# Tightening a minibinder against 5-formyltetrahydrofolate cyclo-ligase

The target is 5-formyltetrahydrofolate cyclo-ligase from Clostridium, possibly a single domain of it.

Target sequence: MKNKIRKDIIGKRDSLDLEKKRNFDKIIIGKLKETEEYKKSKNIFIYIGFGSEIDTAKYIEEFLMEGKKVFVPRTNMVIKTMDAVEITSLKELERNKFGILEPNKNKESIDKNQLQLIIMPGVAFDIDKGRIGYGGGYYDKYMEYIAEGIPKIALAYELQIIDKVPREDHDILPDSIITEKRTIIQPVLE

Starting binder sequence: MTVEELVEKVREIMEKLIEEAGFSESFVRMIVASDYNQNVPEEEEKAQLRLLLAYFEELYEEEMQ

Folding the sequences together gives this model.
């Protein structure tokens, strides 16, 4: 079921006009920069978007120029873990034989409880902040024991917002979702 | 098998994961970016590529079952 939804949403995202996509990215990142969560944060964890995803790589240099420390995901497929490693310039990343930018493998990871803002990826979301991720469960596992109160913001195009995402009890939800049209925030609950 | 031949086999299974099995391109690329280091001796590079190939083939088979 989740892979069916992934293929459908990715297909719709791939059909976005490139100029429209670039404009949406600009709006979404602009909204992110206006949040209190972004303004207060120093240590930001963010994915590197590919293909029809939001082009986060383009904006990482802006975050660095604004004095943020930027951390990107690194996995270990043997033990199925993820950690967060600092980058100080996109130029420190090399393209490998697959054409993929890769960070320096020897960097030490940050203690995940020192992160101050987490930008979550996802393929599909609903208005209750349900999320279908990329696959493999790496983000959910990484966040399982993270300090409470570290804000988690998802970035998405509006077309990625669906009526209902299939939920599992252990899914980690974002605190808010920013699209080019709106910011979806959790209601104040006690 | 040469490094180039292994790279091509890994590219082929990556494409199958994305096109046939419904994995996101970002997930597949994140694994490669993290778990493959081309700046190592050739035999170590080949070992990494064989592990990537085996891992991706396992994902494909599990999903297509």
């Amino acid at each position: 079921m989740k892979n069916k939804i992934r293929k459908d949403i990715i297909g719709k995202r791939d059909s976005l006009d490139l100029e429209k996509k670039r404009n949406f990215d600009k709006i979404i990142i602009g909204k992110l920069k206006e949040t209190e969560e972004y303004k207060k944060s120093k240590n930001i964890f963010i994915y590197i978007g590919f293909g029809s995803e939001i082009d986060t790589a383009k904006y990482i240099e802006e975050f660095l120029m604004e004095g943020k420390k930027v951390f990107v995901p690194r996995t270990n497929m043997v033990i199925k873990t993820m950690d967060a490693v600092e980058i100080t310039s996109l130029k420190e990343l090399e393209r490998n034989k697959f054409g993929i930018l890769e960070p320096n493998k020897n960097k030490e990871s940050i203690d995940k409880n020192q992160l101050q803002l987490i930008i979550m990826p996802g393929v599909a979301f609903d208005i209750d902040k349900g999320r279908i991720g990329y696959g493999g469960g790496y983000y959910d596992k990484y966040m399982e024991y993270i300090a409470e109160g570290i804000p988690k913001i998802a970035l998405a195009y509006e077309l990625q917002i669906i009526d209902k995402v299939p939920r599992e009890d252990h899914d980690i939800l974002p605190d808010s979702i920013i699209t080019e049209k709106r910011t979806i925030i959790q209601p104040v609950l006690e | 098998m040469t490094v180039e031949e292994l790279v091509e086999k890994v590219r082929e299974i990556m494409e199958k994961l994305i096109e046939e099995a419904g994995f996101s391109e970002s997930f597949v690329r994140m694994i490669v970016a993290s778990d493959y280091n081309q700046n190592v001796p050739e035999e170590e590079e080949k070992a990494q590529l064989r592990l990537l190939l085996a891992y991706f083939e396992e994902l494909y088979e599990e999903e297509m079952q």

Both the structures and the shifts in binding described here are computed, by a model that scores predicted interfaces; none of them is measured.

## Y36M + E63T

Relative to the starting design, which is the first reference, is the Y36M + E63T variant a tighter or a looser binder of the target?

Prediction: Looser. Binder Tyr36, in the loop after helix 2, lies against the target's Asn96 and Phe98, and its backbone hydrogen-bonds to Lys105. Met36 keeps only that backbone bond. Near the end of helix 3, Glu63 hydrogen-bonds to the target's Asn3, and Thr63 has no lasting contact. The lost aromatic contact may matter, but the two replacements are not separated. The reference stays as it is.

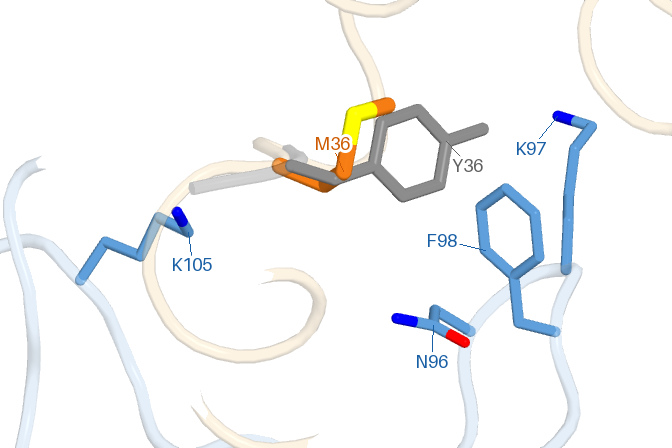
Close-up of Y36M, with the old side chain in gray, the new one in orange and target residues Asn96, Lys97, Phe98 and Lys105 in blue. The close-ups each come from a single predicted structure, whose polar contacts are dashed; the description keeps to bonds found in a majority of the models.

## Y55L

With Y55L, is binding to the target tightened or loosened?

Prediction: Loosened, by the look of it. Tyr55 sits on the binder's helix 3, where it covers the target's Met77 and hydrogen-bonds to Tyr138. Leu55 still covers Met77, but a purely nonpolar side chain cannot make the hydrogen bond, which probably accounts for part of the loss. Binder Phe27 also drifts off the target's Gly135 and Gly136. The reference keeps Tyr55.

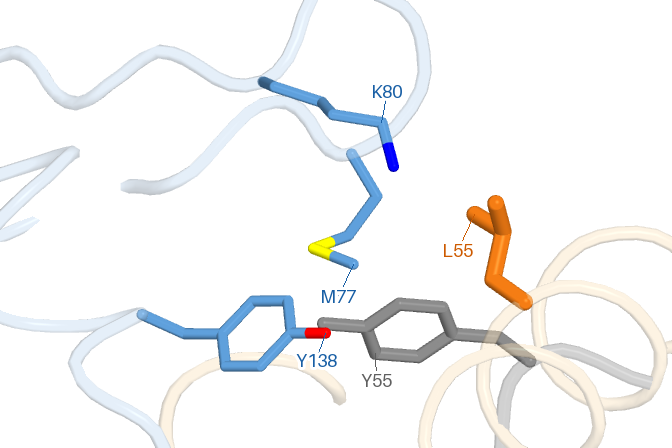
Close-up of Y55L beside target residues Met77, Lys80 and Tyr138.

## E19H + D35N

Had the designers chosen E19H + D35N, would the binder have held onto the target more firmly?

Prediction: Yes, more firmly. On helix 2, Asn35 keeps what Asp35 has: hydrogen bonds to the target's Thr75 and to the backbone of Met77, along with contact to the Met77 side chain. It gives up a touch on Asn76. On helix 1, residue 19 only grazes the target's Lys7, as Glu or as His. The contacts do not explain the gain, and the pair is not separated. Both replacements are carried forward into a new reference.

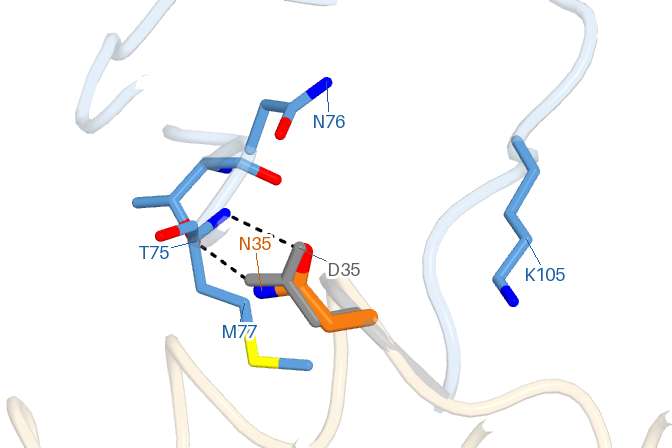
Close-up of D35N beside target residues Thr75, Asn76, Met77 and Lys105.

## F27Q + P41G

When you have a moment, I would like to know how the F27Q + P41G variant compares with the reference in its affinity for the target.

Prediction: It falls short of the reference. Phe27, on the binder's helix 2, lies across the target's Tyr134, Gly135, Gly136 and Tyr138. Gln27 stays on Tyr134 and gains a hydrogen bond to the backbone of Gly135, but leaves Gly136 and Tyr138. A polar side chain is likely a poor stand-in for a nonpolar one here. Residue 41, in a loop, has no steady contact before or after, though its share in the result is unknown. Neither replacement is kept.

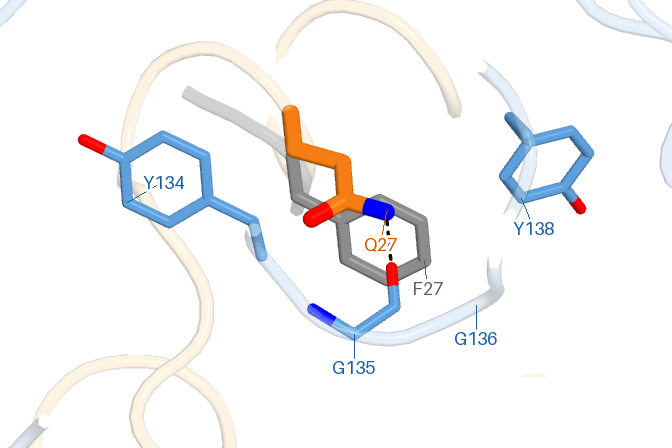
Close-up of F27Q beside target residues Tyr134, Gly135, Gly136 and Tyr138.

## Y36W

Is the Y36W variant a tighter or a looser binder than the reference?

Prediction: Looser. Trp36 holds the target's Asn96 and Phe98 as Tyr36 does, and adds Lys97. Yet elsewhere the binder's Val3 and Val7 come away from Lys97, and Arg11 loses its hydrogen bond to that residue's backbone. The bulkier ring perhaps claims space at the expense of its neighbours on helix 1. Tyr36 remains in the reference.

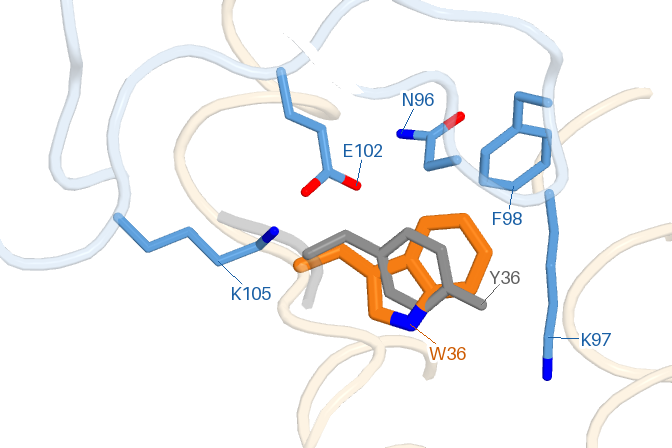
Close-up of Y36W beside target residues Asn96, Lys97, Phe98, Glu102 and Lys105.

## R11Q + N37D

With R11Q + N37D, does binding to the target tighten or loosen?

Prediction: Seemingly neither. Arg11, on helix 1, hydrogen-bonds to the backbone of the target's Lys97 and rests on Phe98; Gln11 keeps only the Phe98 contact. In the loop after helix 2, Asn37 merely grazes the target's Glu102 and Lys105, while Asp37 places a negative charge near the negative Glu102. Neither change looks helpful on paper, yet the expected affinity hardly moves, and the contacts do not say why. The reference is unchanged.

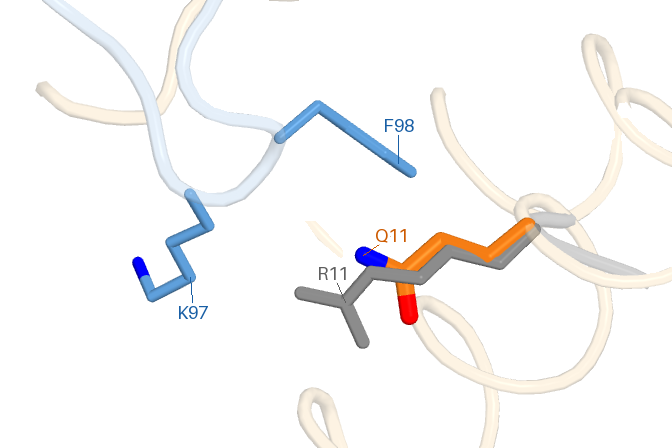
Close-up of R11Q beside target residues Lys97 and Phe98.

## A21G + S26N + V32A + E63K

Had the designers chosen A21G + S26N + V32A + E63K, would the binder have gripped the target more firmly?

Prediction: No, far less firmly. Val32, on helix 2, touches the target's Phe98 and Ile100; the smaller Ala32 reaches only Phe98, a plausible part of the loss. Asn26, at the start of the same helix, keeps a hydrogen bond to Glu53 and adds one to the backbone of Ile48, so the damage comes despite new contacts there. Gly21 loses a faint touch on Asn3, and residue 63 only brushes Asn3 either way. The four are not separated, and none is carried forward.

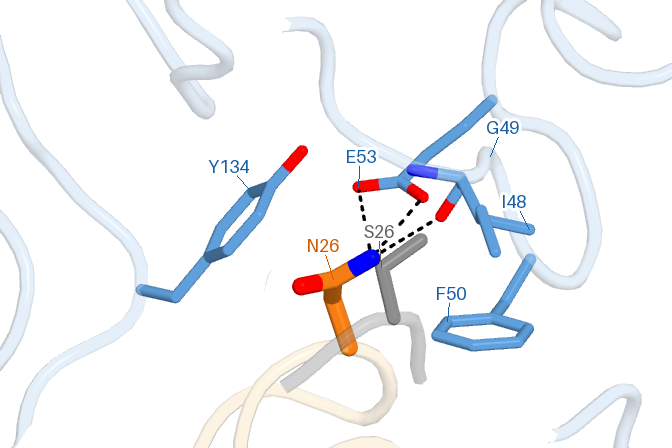
Close-up of S26N beside target residues Ile48, Gly49, Phe50, Glu53 and Tyr134.

## R29K + S34G

How does the R29K + S34G variant compare with the reference in its affinity for the target?

Prediction: It falls short of the reference. Both positions are on helix 2. Lys29 rests on the target's Phe50 and Ile100 just as Arg29 does. Ser34 lies against Arg74 and Thr75 and hydrogen-bonds to the backbone of Thr75; Gly34, having no side chain, can do neither. That absence is the likelier cause, though the pair is tried only together. The reference keeps Arg29 and Ser34.

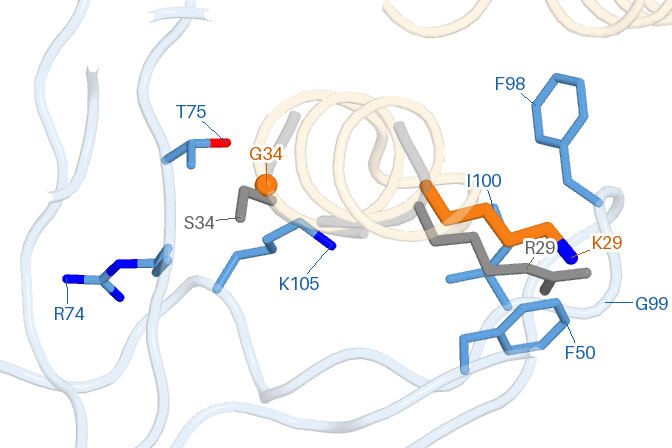
Close-up of R29K and S34G beside target residues Phe50, Arg74, Thr75, Phe98, Gly99, Ile100 and Lys105.

## M14E + R29I

Is the M14E + R29I variant a tighter or a looser binder of the target than the reference?

Prediction: Looser. Met14, on helix 1, sits against the target's Phe98, and Glu14 scarcely reaches it. A charged side chain is probably ill suited to that aromatic neighbour. On helix 2, Ile29 meets the same Phe50 and Ile100 as Arg29, so its contacts offer no clue to its share. The reference stands.

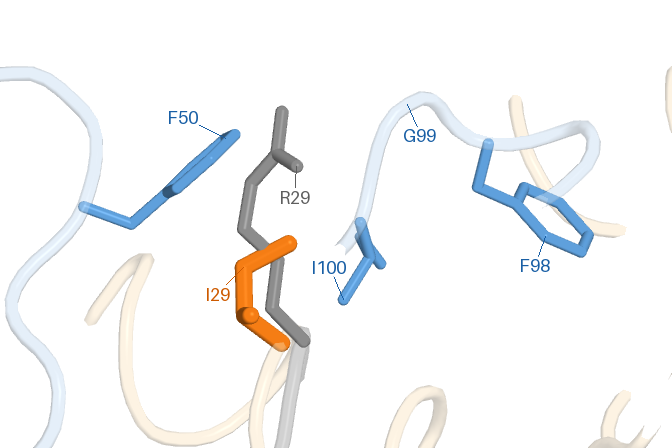
Close-up of R29I beside target residues Phe50, Phe98, Gly99 and Ile100.

## E25P + V32Y + L52M + E63R

With E25P + V32Y + L52M + E63R, is binding to the target tightened or loosened?

Prediction: Loosened, and badly, by the look of it. Locally, little is lost. On helix 2, Pro25 still touches the target's Phe50, and Tyr32 keeps Phe98 and Ile100 while adding Asn96. On helix 3, Met52 still covers Met77, and Arg63 hydrogen-bonds to Asn3 but sits near the like-charged Arg6. Meanwhile the binder's Val3, Val7 and Arg11 lose their contacts with Lys97. The larger Tyr32 may disturb the fit, but nothing isolates it. All four are dropped.

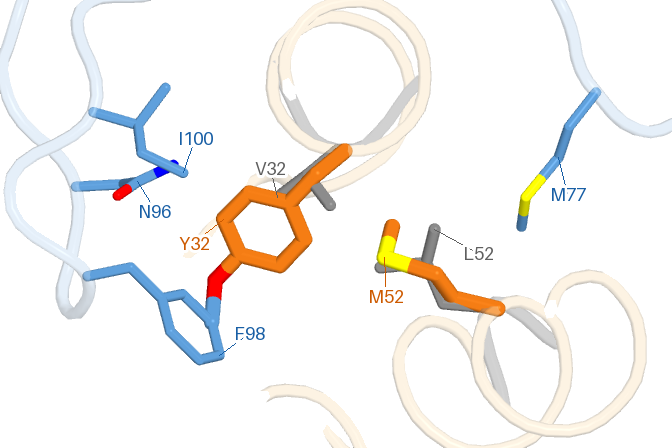
Close-up of V32Y and L52M beside target residues Met77, Asn96, Phe98 and Ile100.

## E20A + I31F + N35H + Q38N

Had the designers chosen E20A + I31F + N35H + Q38N, would the binder have held on more firmly?

Prediction: No, far less firmly. The model reaches no trustworthy arrangement for this variant, so its new contacts cannot be read. In the reference, Ile31 covers the target's Thr75, Met77 and Tyr138, Asn35 hydrogen-bonds to Thr75 and to the backbone of Met77, and Gln38, in the following loop, hydrogen-bonds to the backbones of Arg95 and Lys97. Glu20, on helix 1, is marginal. Altering three well-used positions at once is a possible cause. The reference keeps all four residues.

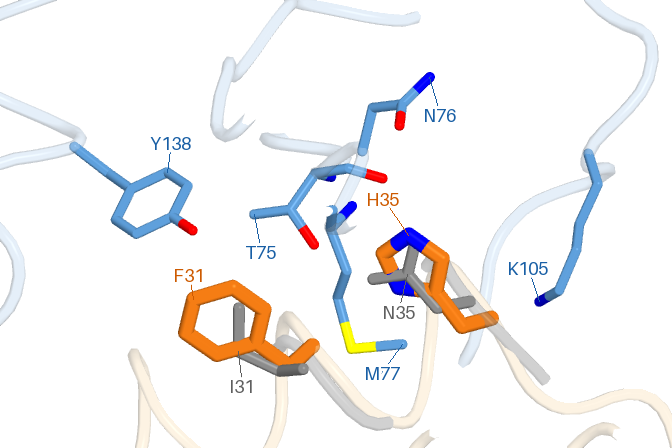
Close-up of N35H and I31F beside target residues Thr75, Asn76, Met77, Lys105 and Tyr138.

## V7E + Q38L + L49E + L51I

When you have a moment, how does the V7E + Q38L + L49E + L51I variant compare with the reference in its affinity for the target?

Prediction: It falls far short of the reference. Glu7, on helix 1, and Glu49, on helix 3, both form salt bridges with the target's Lys97, but Glu49 gives up Leu49's contact with Phe98, and the binder's Met14 leaves Phe98 too. Leu38 loses Gln38's hydrogen bonds to the backbones of Arg95 and Lys97. Ile51 sits on Met77, which Leu51 only grazes. New charge probably does not repay the nonpolar contact lost around Phe98, though the four changes arrive together. None is kept.

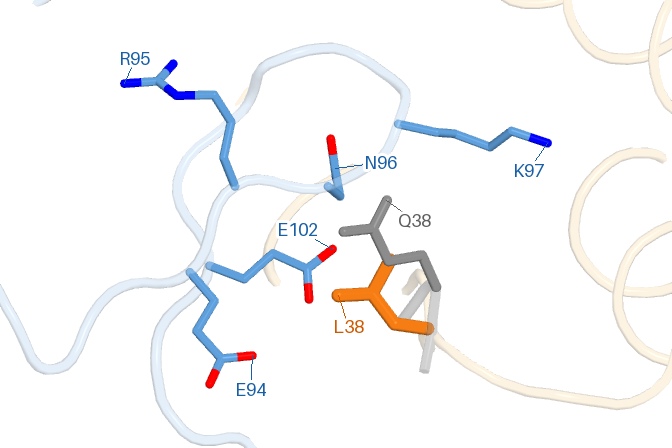
Close-up of Q38L beside target residues Glu94, Arg95, Asn96, Lys97 and Glu102.

## S24P + F27L + S34D + Y55R

Is the S24P + F27L + S34D + Y55R variant a tighter or a looser binder than the reference?

Prediction: Tighter. Asp34 keeps Ser34's contacts with the target's Arg74 and Thr75, adds a hydrogen bond to the Thr75 side chain and forms a salt bridge with Lys105. Arg55 trades Tyr55's bond to Tyr138 for hydrogen bonds to the backbones of Met77 and Val78, despite lying near the like-charged Lys80. Two contacts shrink: Leu27 holds only Tyr134, and Pro24, in the loop before helix 2, loses a backbone bond to Tyr134 but still touches it. The opposite charges at Asp34 and Lys105 are a likely help, not a proven one. All four are carried forward in a new reference.

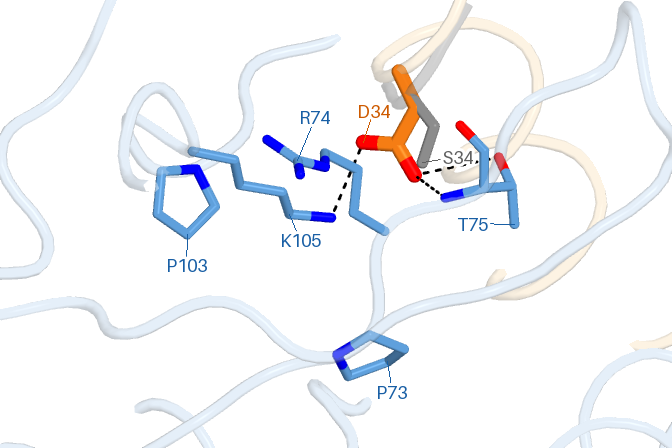
Close-up of S34D beside target residues Pro73, Arg74, Thr75, Pro103 and Lys105.

## R11V + E25V + Y36Q + L51M

With R11V + E25V + Y36Q + L51M, does the binder's hold on the target tighten or loosen?

Prediction: Loosened severely, by the look of it. No dependable pose emerges, so only the old contacts can be described. Arg11 hydrogen-bonds to the backbone of the target's Lys97 and touches Phe98; Glu25 rests on Phe50; Tyr36 covers Asn96 and Phe98; Leu51, on helix 3, covers Met77 and Val78. Gln36 lacks the aromatic ring of Tyr36, one possible weakness among four. The reference is unchanged.

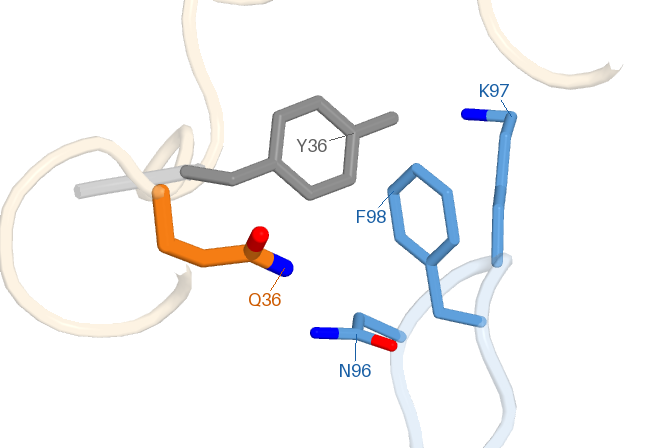
Close-up of Y36Q, laid onto the earlier design's pose, beside target residues Asn96, Lys97 and Phe98.

## F23L + D34G

Had the designers chosen F23L + D34G, would the binder have held onto the target more firmly?

Prediction: No, far less firmly. Gly34 forfeits Asp34's salt bridge with the target's Lys105 and its hydrogen bonds to Thr75, leaving only faint touches. In the loop before helix 2, Leu23 loosens Phe23's contact with Gly135. Removing the charged side chain that pairs with Lys105 is a reasonable explanation, but F23L may contribute. The reference keeps Phe23 and Asp34.

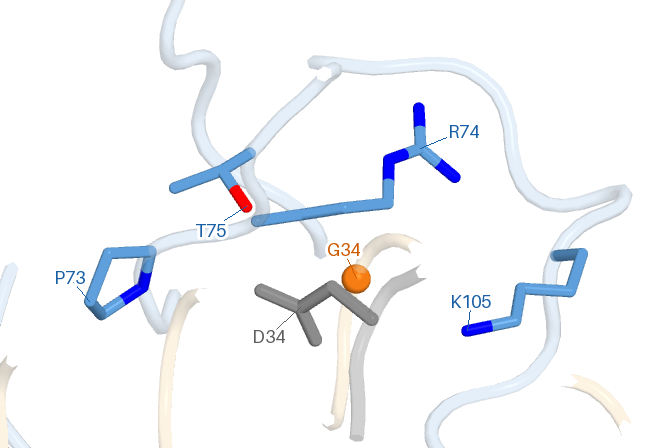
Close-up of D34G beside target residues Pro73, Arg74, Thr75 and Lys105.

## S26V + L52F + E58Q + E63D

How does the S26V + L52F + E58Q + E63D variant measure up to the reference in its affinity for the target?

Prediction: It falls far short of the reference. Again the modelled pose is too uncertain to read. In the reference, Ser26 hydrogen-bonds to the target's Glu53, Leu52 covers Met77, Glu58 forms a salt bridge with Lys80, and Glu63 forms one with Arg6. Val26 cannot hydrogen-bond through its side chain, and Gln58 has no charge to offer Lys80; either could hurt, and the set does not say which. None is adopted.

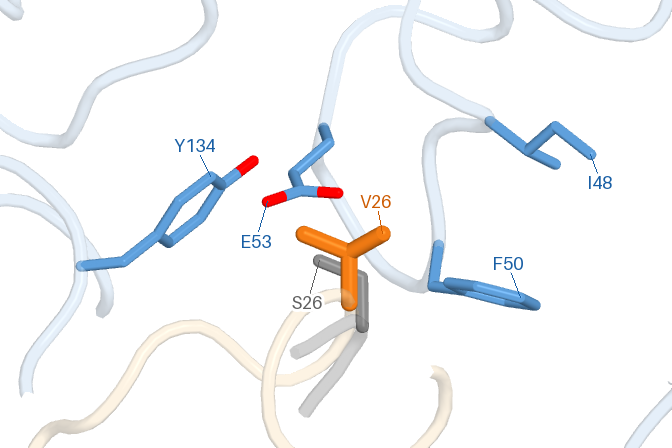
Close-up of S26V beside target residues Ile48, Phe50, Glu53 and Tyr134.

## V7T + L49V + L51F + R55G

Is the V7T + L49V + L51F + R55G variant a tighter or a looser binder of the target than the reference?

Prediction: Looser, by a wide margin. This variant, too, lacks a reliable pose. In the reference, Val7 and Leu49 rest on the target's Phe98, Leu51 covers Met77 and Val78, and Arg55 hydrogen-bonds to the backbones of those same two residues. Gly55 has no side chain to make such bonds, which may be part of the loss. The reference keeps its four residues.

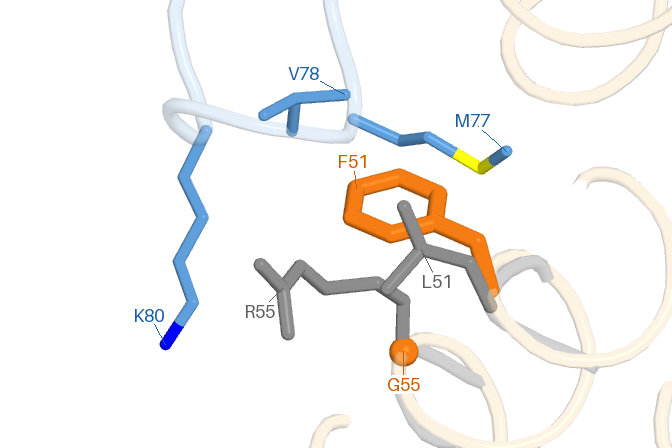
Close-up of R55G and L51F, laid onto the earlier design's pose, beside target residues Met77, Val78 and Lys80.

## R29A

With R29A, is binding to the target tightened or loosened?

Prediction: Tightened, by the look of it. Ala29 still rests on the target's Phe50 and Ile100, as Arg29 does. Arg29 has no charged partner in the target, so a small nonpolar side chain may simply suit this spot better. Elsewhere the binder's His19 reaches Ile10, Gly22 gains a backbone bond with Gly135, and Phe23 touches Gly136, while Val7 leaves Lys97 and Leu27 leaves Tyr134. R29A is carried forward.

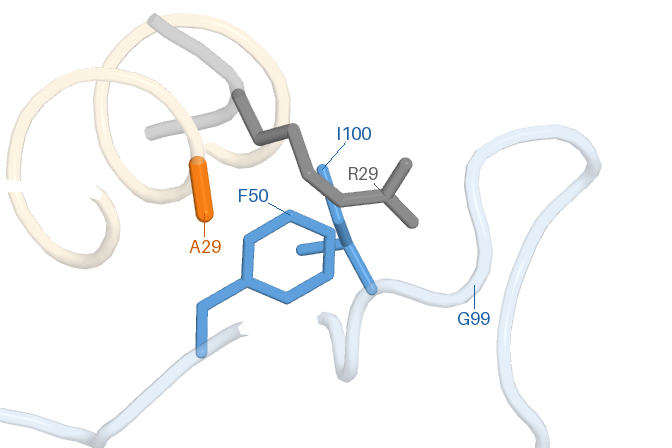
Close-up of R29A beside target residues Phe50, Gly99 and Ile100.

## Which design comes out best?

The last reference is the overall best, and it is predicted to bind far more tightly than the start. It carries E19H, S24P, F27L, R29A, S34D, D35N and Y55R.

Final binder sequence: MTVEELVEKVREIMEKLIHEAGFPESLVAMIVADNYNQNVPEEEEKAQLRLLLARFEELYEEEMQ

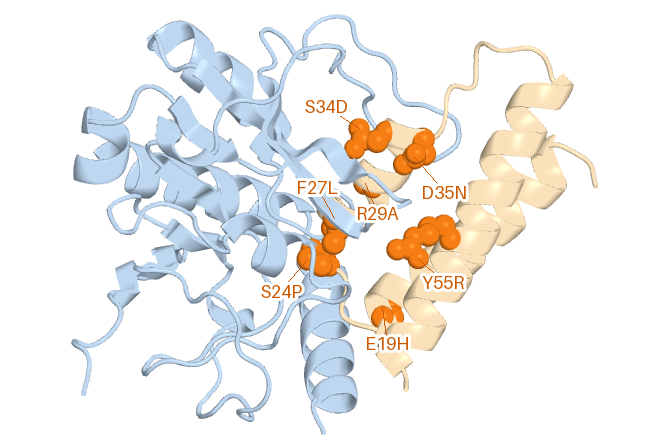
The whole final complex, with the target in pale blue, the binder in pale orange and the side chains that differ from the start as orange spheres.

## What does this target want from a binder?

The predictions favor a nonpolar cluster around the target's Phe98, built from binder Val7, Val10, Met14, Val32 and Leu49. Sets that put Glu at 7 and 49, or at 14, do worse, and so do sets that resize Val32 to Ala or Tyr. Tyr36 belongs to this patch: Trp alone is worse there, and Met and Gln appear only in losing sets.

Beside Thr75 and Lys105, position 34 appears to want a side chain that can hydrogen-bond, ideally a negative one. Asp34 arrives in a winning set, and Gly34 appears in two losing ones. Asn35 serves well next to it.

Over Met77, Ile31, Leu51 and Leu52 supply nonpolar cover. Position 55 wants more than grease: Leu alone is worse than Tyr, while Arg comes in with a winning set. Position 27 seems to accept Leu but not Gln, though neither is tested alone.

Against Phe50 and Ile100, small, uncharged Ala29 is the clearest single gain. Nearby, Ser26 is worth keeping for its bond to Glu53, since its replacements occur only in sets that fail badly.

Some positions stay open. Losing Arg11's bond to Lys97 costs little in the one set that keeps a readable pose, and no replacement at 63 comes with a gain, yet none is tested alone. What to avoid is charge against Phe98, glycine where a side chain is working, and several changes at once to residues already in contact, which usually, though not always, ends badly here.